The target was the glycine cleavage system H protein of Clostridium botulinum.

Target sequence: MKVLNNLLYTGDHEWVRVEDNKAYIGISDCAQRMLSDIVFVELPEVDDEIAKGETFATIESVKAASDSYMPVSGTIVEINEELEDNPAALNEDPYGSWIAAIEMSDKSELEELIKPEVYEKICEELDKEA

Starting nanobody sequence: QVQLVESGGGVVQPGRSLRLSCAASGFTFSVYNMGWYRQAPGKQRELVARILPLGTVINYADSVKGRFTISRDNSKNTMYLQMNSLKPEDTAVYYCAAGALPSSEELVDHWGQGTQVTVSS

Here is the predicted structure of the unmutated complex.
Amino acid sequence: MKVLNNLLYTGDHEWVRVEDNKAYIGISDCAQRMLSDIVFVELPEVDDEIAKGETFATIESVKAASDSYMPVSGTIVEINEELEDNPAALNEDPYGSWIAAIEMSDKSELEELIKPEVYEKICEELDKEA
Amino acid sequence: QVQLVESGGGVVQPGRSLRLSCAASGFTFSVYNMGWYRQAPGKQRELVARILPLGTVINYADSVKGRFTISRDNSKNTMYLQMNSLKPEDTAVYYCAAGALPSSEELVDHWGQGTQVTVSS
């Protein structure tokens, strides 16, 4: 499983790329492998205000539907509309296929996210179980 | 072999408390998301609460918020559900669930056998 060193992660396998007060959010390589073929993504709407831990997207795969949870509180400022026509991009390039970008309302919440080296160990242990 | 064993269920009067435990073995507990599901008679199984590998609580069902507390002790490979102010509506079989991404039943990797909780006067 691939883990990038320039991102932060949740235990629910979302990734966060921070750019000043803005953050891009997607699902990790670990998440897309567990979901199998992704066939639909229900995106949020621009200007939605969503708190940490609340649902911001729903990803449907051949196995199941899975909610994705907001890793840090913020307002949706961009959505990746390409995922409406090509949800398989989440399987093919999970780190290039961000789902939403947000303006963060509480940057201190980033401190609760998982650093890449810890996340990589979680994924390695899960991969041994698979 | 993976095992999830629930305990702590029983029959109690409304307003009382119970504490459920889920003892896990056969897998690396500390890297799994854990959760409690429950199934009331004649109803579909529903998520009660989830807890991430490092202890962050991600979901409580609206019907249990403020009354139930999920926790885990990774050193003991055990997850807990403290259930306070129990109501008859909480009557169900409670299941321990483990998975890498167990936000729905279909994504749960391992289930316990369940423990019965009955709340009646």

Every structure and binding outcome here was computed, and none was measured.

Trial 1 paired R50Y in CDR2 with S103T in CDR3, numbering sequentially along each chain. The binder's R50 had formed a salt bridge with target D12, and its S103 a hydrogen bond with target S66. The prediction flagged the pair as possibly making no difference to affinity. The new tyrosine hydrogen-bonded to target D12, and both new side chains rested against target Y69, perhaps offsetting the lost salt bridge and CDR3 hydrogen bonds. The starting design remained the current lead.

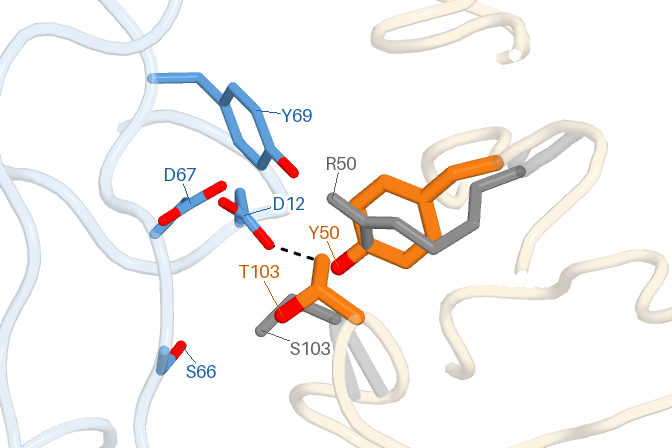
R50Y and S103T beside target D12, S66, D67 and Y69, with old side chains gray, new ones orange and target residues blue. Dashes in these pictures mark polar contacts in a single prediction; the text counts only contacts that most of the models share.

Trial 2 combined L54G and I58S in CDR2, where the leucine had touched target I114 and the isoleucine target Y69. Per the model, binding moved neither up nor down from the current lead. The glycine made no lasting contact, while the serine hydrogen-bonded to target D12, which may have compensated for the missing packing. The pair was set aside.

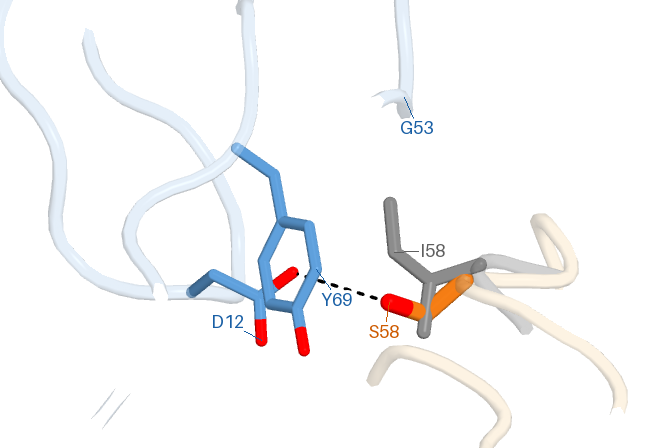
I58S with target D12, G53 and Y69.

Trial 3 made Y32I in CDR1, whose tyrosine had lain against L126 and E129 on the target's C-terminal helix. Scoring suggested poorer predicted binding, and the substitution was dropped. The isoleucine only grazed target L126, and nearby binder residues lost contacts with target G11 and D12. A short, branched side chain probably could not cover the surface the ring had reached.

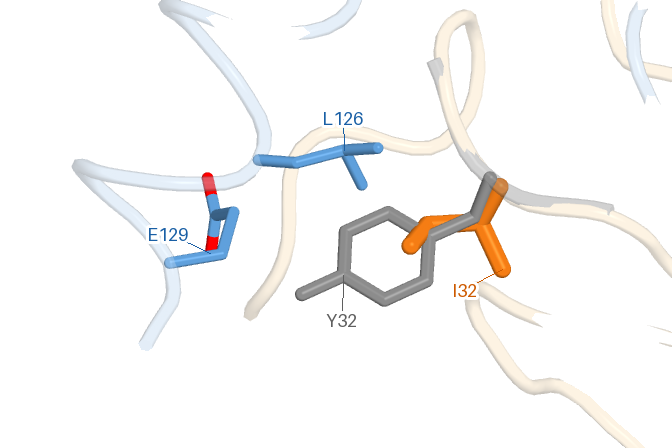
Y32I with target L126 and E129.

Trial 4 joined I58S to L101F in CDR3. The isoleucine had touched target Y69, and the leucine a helical patch of target A31, M34 and L35. Together they were expected to raise affinity, and this design became the current lead. The phenylalanine kept that patch and also reached target H13, while the serine merely brushed target D12 and G53. A larger ring plausibly filled the mostly hydrophobic site better, though this trial alone could not divide the credit.

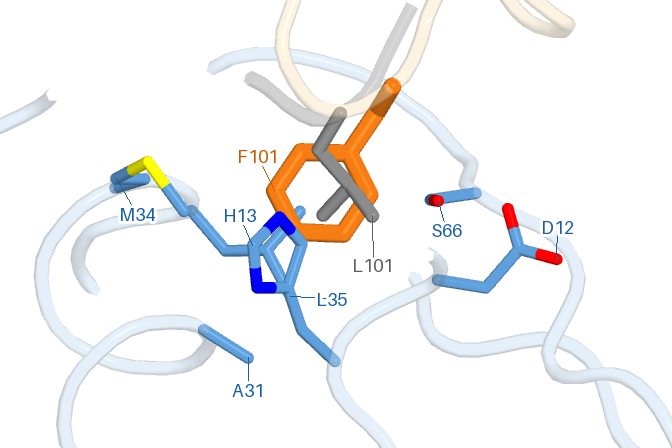
L101F among target D12, H13, A31, M34, L35 and S66.

Trial 5 tried G55D at a CDR2 glycine with no lasting target contact. This rendered the binder neither more nor less potent in the prediction, and it was set aside. The aspartate found no steady partner either, which probably explained the indifference.

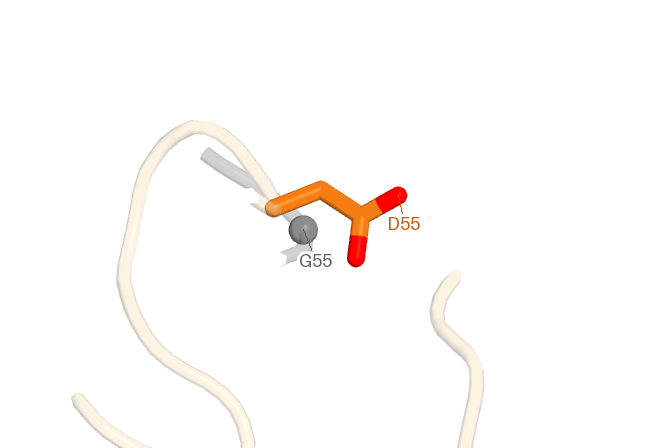
G55D, with no target residue near enough to be drawn.

Trial 6 made Y32N, again replacing the ring that lay on target L126 and E129. The variant was predicted to bind less avidly than the current lead, so the tyrosine stayed. The asparagine hydrogen-bonded to target E129 but gave up L126. With both a hydrophobic and a polar replacement falling short, the ring's size and shape seemed to matter.

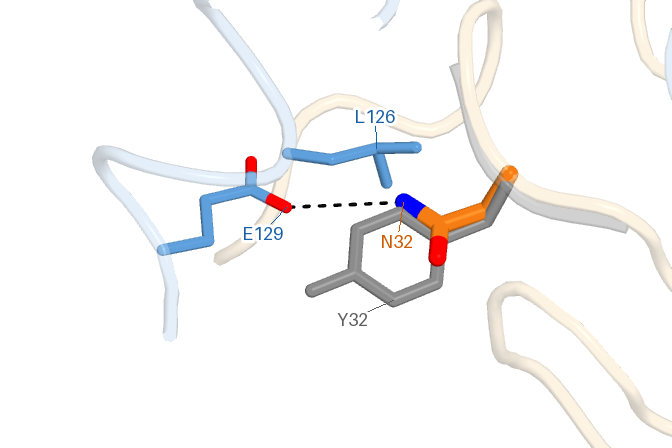
Y32N with target L126 and E129.

Trial 7 introduced T28K in CDR1, where the threonine had hydrogen-bonded to target E125 and E129. The prediction flagged it as possibly neutral for affinity, and it was not kept. The lysine leaned on target E125 and preserved a backbone hydrogen bond to E129, but formed no salt bridge. Its charge near these acidic residues may only have repaid the lost side-chain hydrogen bonds.

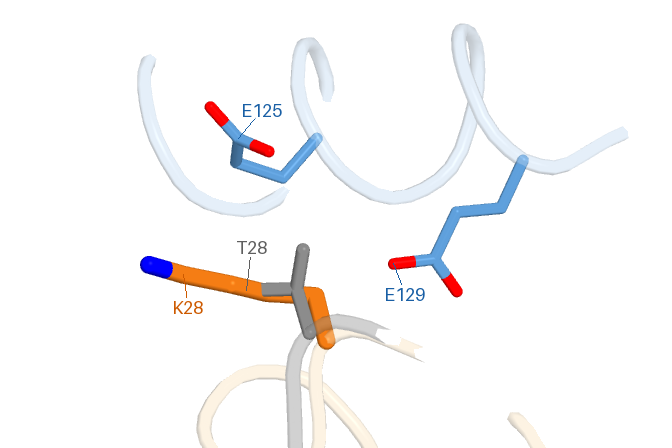
T28K with target E125 and E129.

Trial 8 made N33L in CDR1, replacing an asparagine that hydrogen-bonded to the backbone of target G11. Per the model, binding moved sharply downward, and the current lead stood. The leucine scarcely reached target G11 and D12, and binder F101 lost contact with target M34. Leucine resembles asparagine in size, but its side chain cannot hydrogen-bond, so it likely left a polar backbone group in this target loop unsatisfied.

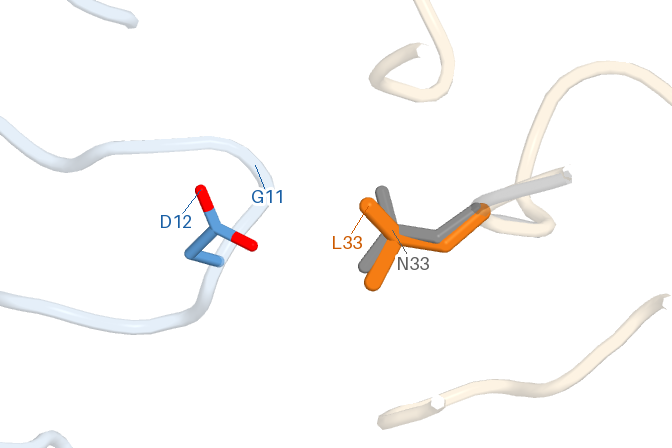
N33L with target G11 and D12.

Trial 9 tried A100I in CDR3, where the alanine had touched target M34. Scoring pointed to poorer predicted binding, so the alanine stayed. The isoleucine contacted target H13, M34 and L126, yet its binder neighbour F101 came away from M34. The added bulk may have competed with the ring for the same space.

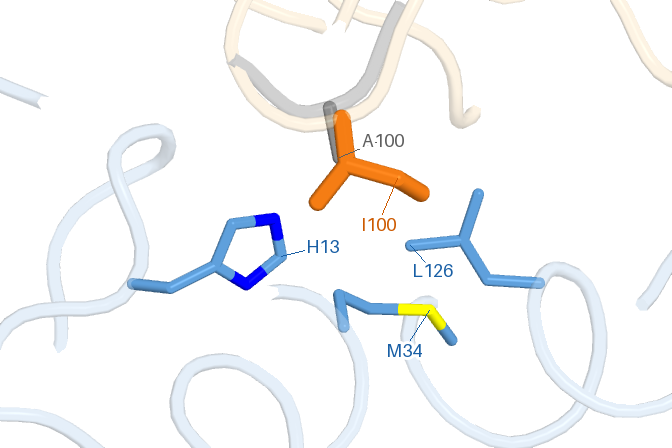
A100I with target H13, M34 and L126.

Trial 10 combined P53N and G55D in CDR2. The proline had rested on target G11, while the glycine had no regular partner. The pair was expected to leave affinity intact, and was not adopted. The asparagine skimmed target G11 and I122, and the aspartate stayed unengaged. Small gains elsewhere, including binder L52 against target D12, perhaps balanced the lost proline contact.

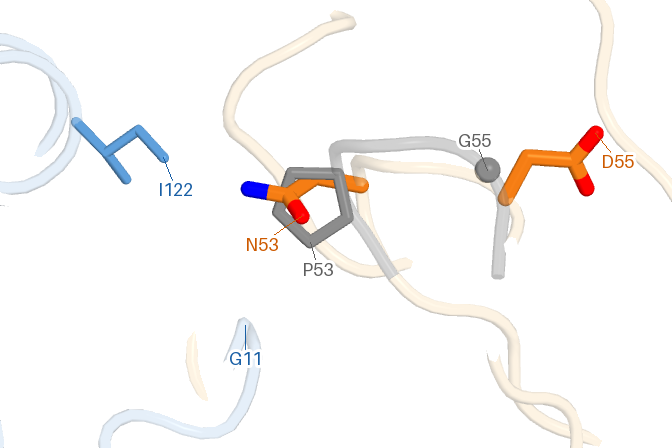
P53N and G55D with target G11 and I122.

Trial 11 made the reversion F101L, removing the ring from target H13, A31, M34 and L35. This rendered the binder less potent in the prediction, and phenylalanine was retained. The leucine held the helical patch but no longer reached target H13. Because binder S58 was still present, this singled out L101F as the useful substitution in trial 4, probably through fuller packing.

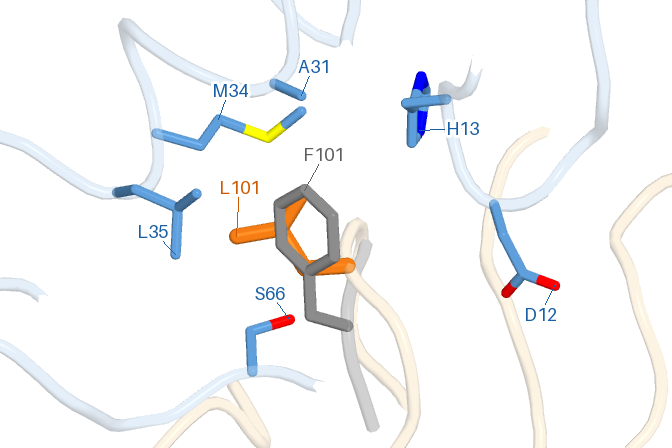
F101L among target D12, H13, A31, M34, L35 and S66.

Trial 12 paired G55D in CDR2 with P102M in CDR3, where neither old residue had a stable target contact. The variant was predicted to bind more avidly than the current lead, and replaced it. The aspartate just brushed target E112, and the methionine made no lasting contact. Elsewhere, binder A100 gained a backbone hydrogen bond to target H13 and packing against target L126. Since G55D alone had been neutral, P102M or the combination seemed responsible. Removing proline may have relaxed CDR3, but the contacts gave no clear explanation.

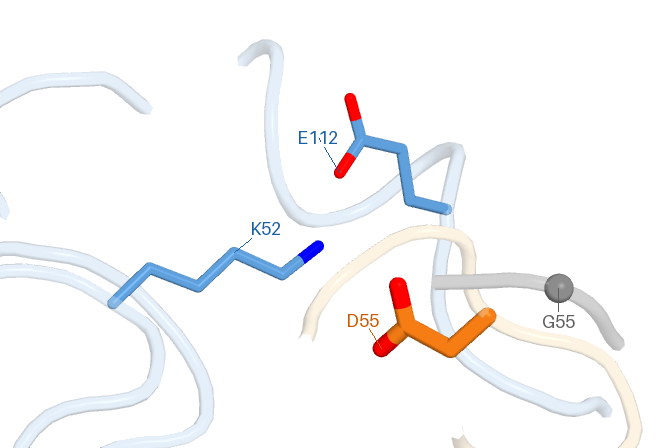
G55D with target K52 and E112, the old binder overlaid on the new pose.

Trial 13 combined F27H in CDR1 with R50H in CDR2. The phenylalanine had grazed target E129, while the arginine formed a salt bridge with target D12 and lay against target Y69. The prediction flagged a possible affinity loss, and both were dropped. Binder H50 kept target Y69 but lost D12, with which the tyrosine of trial 1 had still interacted. Binder H27 settled against target E129, while binder T28 lost its hydrogen bonds to that helix. Either disruption could have been responsible.

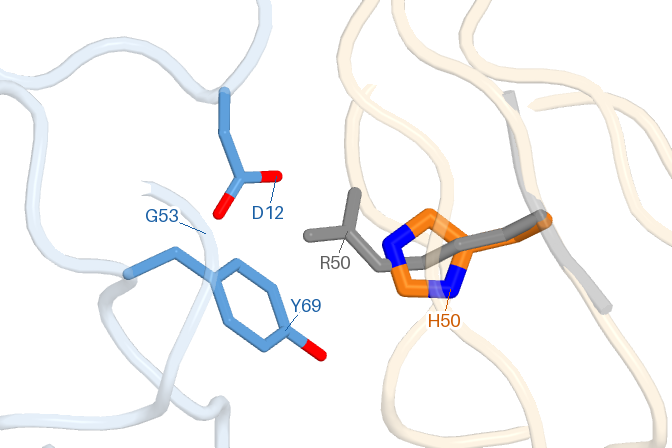
R50H with target D12, G53 and Y69.

Trial 14 applied P53N alone, replacing the proline that rested on target G11. Per the model, binding moved slightly upward, making this the current lead. The asparagine only skimmed target I122, so the contacts did not explain the gain. The substitution had brought no benefit in trial 10, before binder M102 was present, so its small effect may have depended on context.

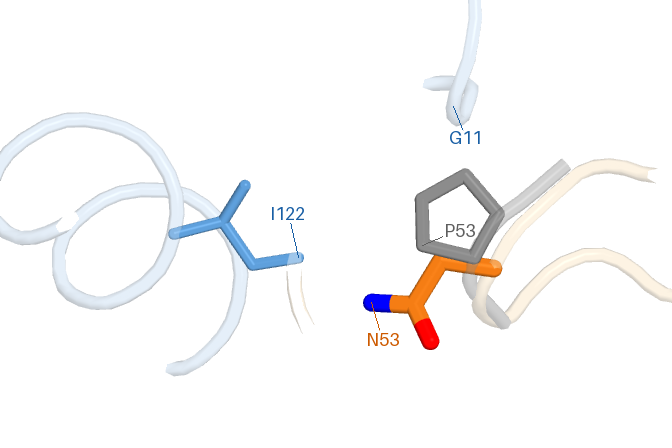
P53N with target G11 and I122.

Trial 15 made V57P in CDR2, where the valine had lightly touched target K52 and G53. Scoring suggested poorer predicted binding, and the valine stayed. The proline had no steady contact, and binder N59 lost its hydrogen bond to the backbone of target G53. Proline restricts the backbone and lacks an amide hydrogen, so it may have distorted this stretch.

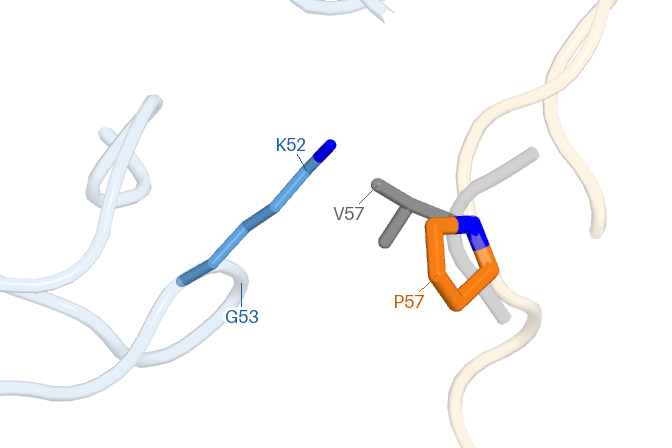
V57P with target K52 and G53.

Trial 16 tried D55Y in CDR2, where the aspartate by then hydrogen-bonded to the backbone of target G11. The substitution was expected to leave affinity intact, and was not kept. The tyrosine lay against target K52, E112 and L113 and hydrogen-bonded to the backbone of target P71. Those gains may have been cancelled by losing the aspartate's bond and the contact between binder L54 and target I114.

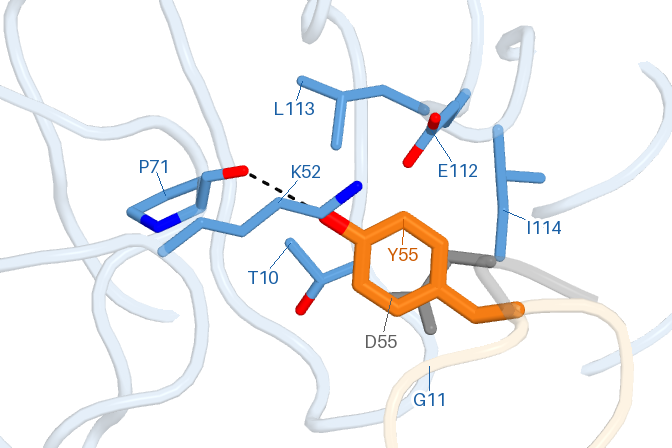
D55Y among target G11, K52, P71, E112, L113 and I114.

The best design was therefore that of trial 14, carrying P53N, G55D, I58S, L101F and P102M. It was predicted to bind far better than the starting nanobody, with a confidently modelled interface.

Final sequence: QVQLVESGGGVVQPGRSLRLSCAASGFTFSVYNMGWYRQAPGKQRELVARILNLDTVSNYADSVKGRFTISRDNSKNTMYLQMNSLKPEDTAVYYCAAGAFMSSEELVDHWGQGTQVTVSS

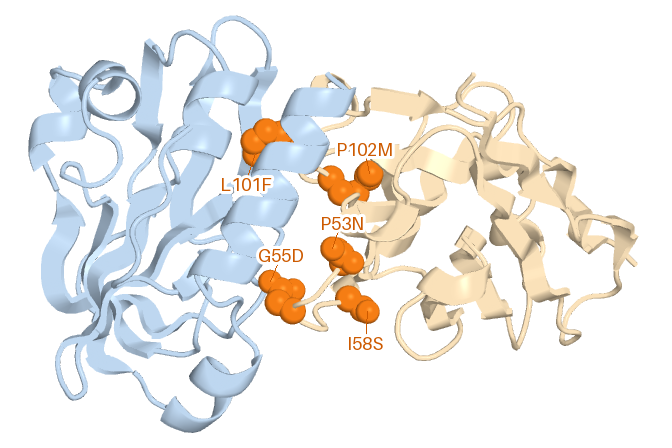
The whole final complex, with the target pale blue, the binder pale orange and side chains that differ from the start as orange spheres.

So what did this target want from a binder? The predictions favored an aromatic ring at binder position 101 against target H13, A31, M34 and L35, with a small alanine beside it at 100. In CDR1 they favored tyrosine at 32 against target L126 and E129, and above all asparagine at 33, bonded to the backbone of target G11. Binder position 50 seemed best served by a side chain able to bond with target D12, though it was never changed alone. Methionine at binder 102 alongside aspartate at 55, and slightly asparagine at 53, helped for less obvious reasons, while positions 28 and 55 tolerated change.

The predictions argued against a hydrophobic side chain at binder 33, smaller replacements for the rings at 32 and 101, extra bulk at 100, and proline at 57. New contacts often brought no predicted gain when they displaced existing ones.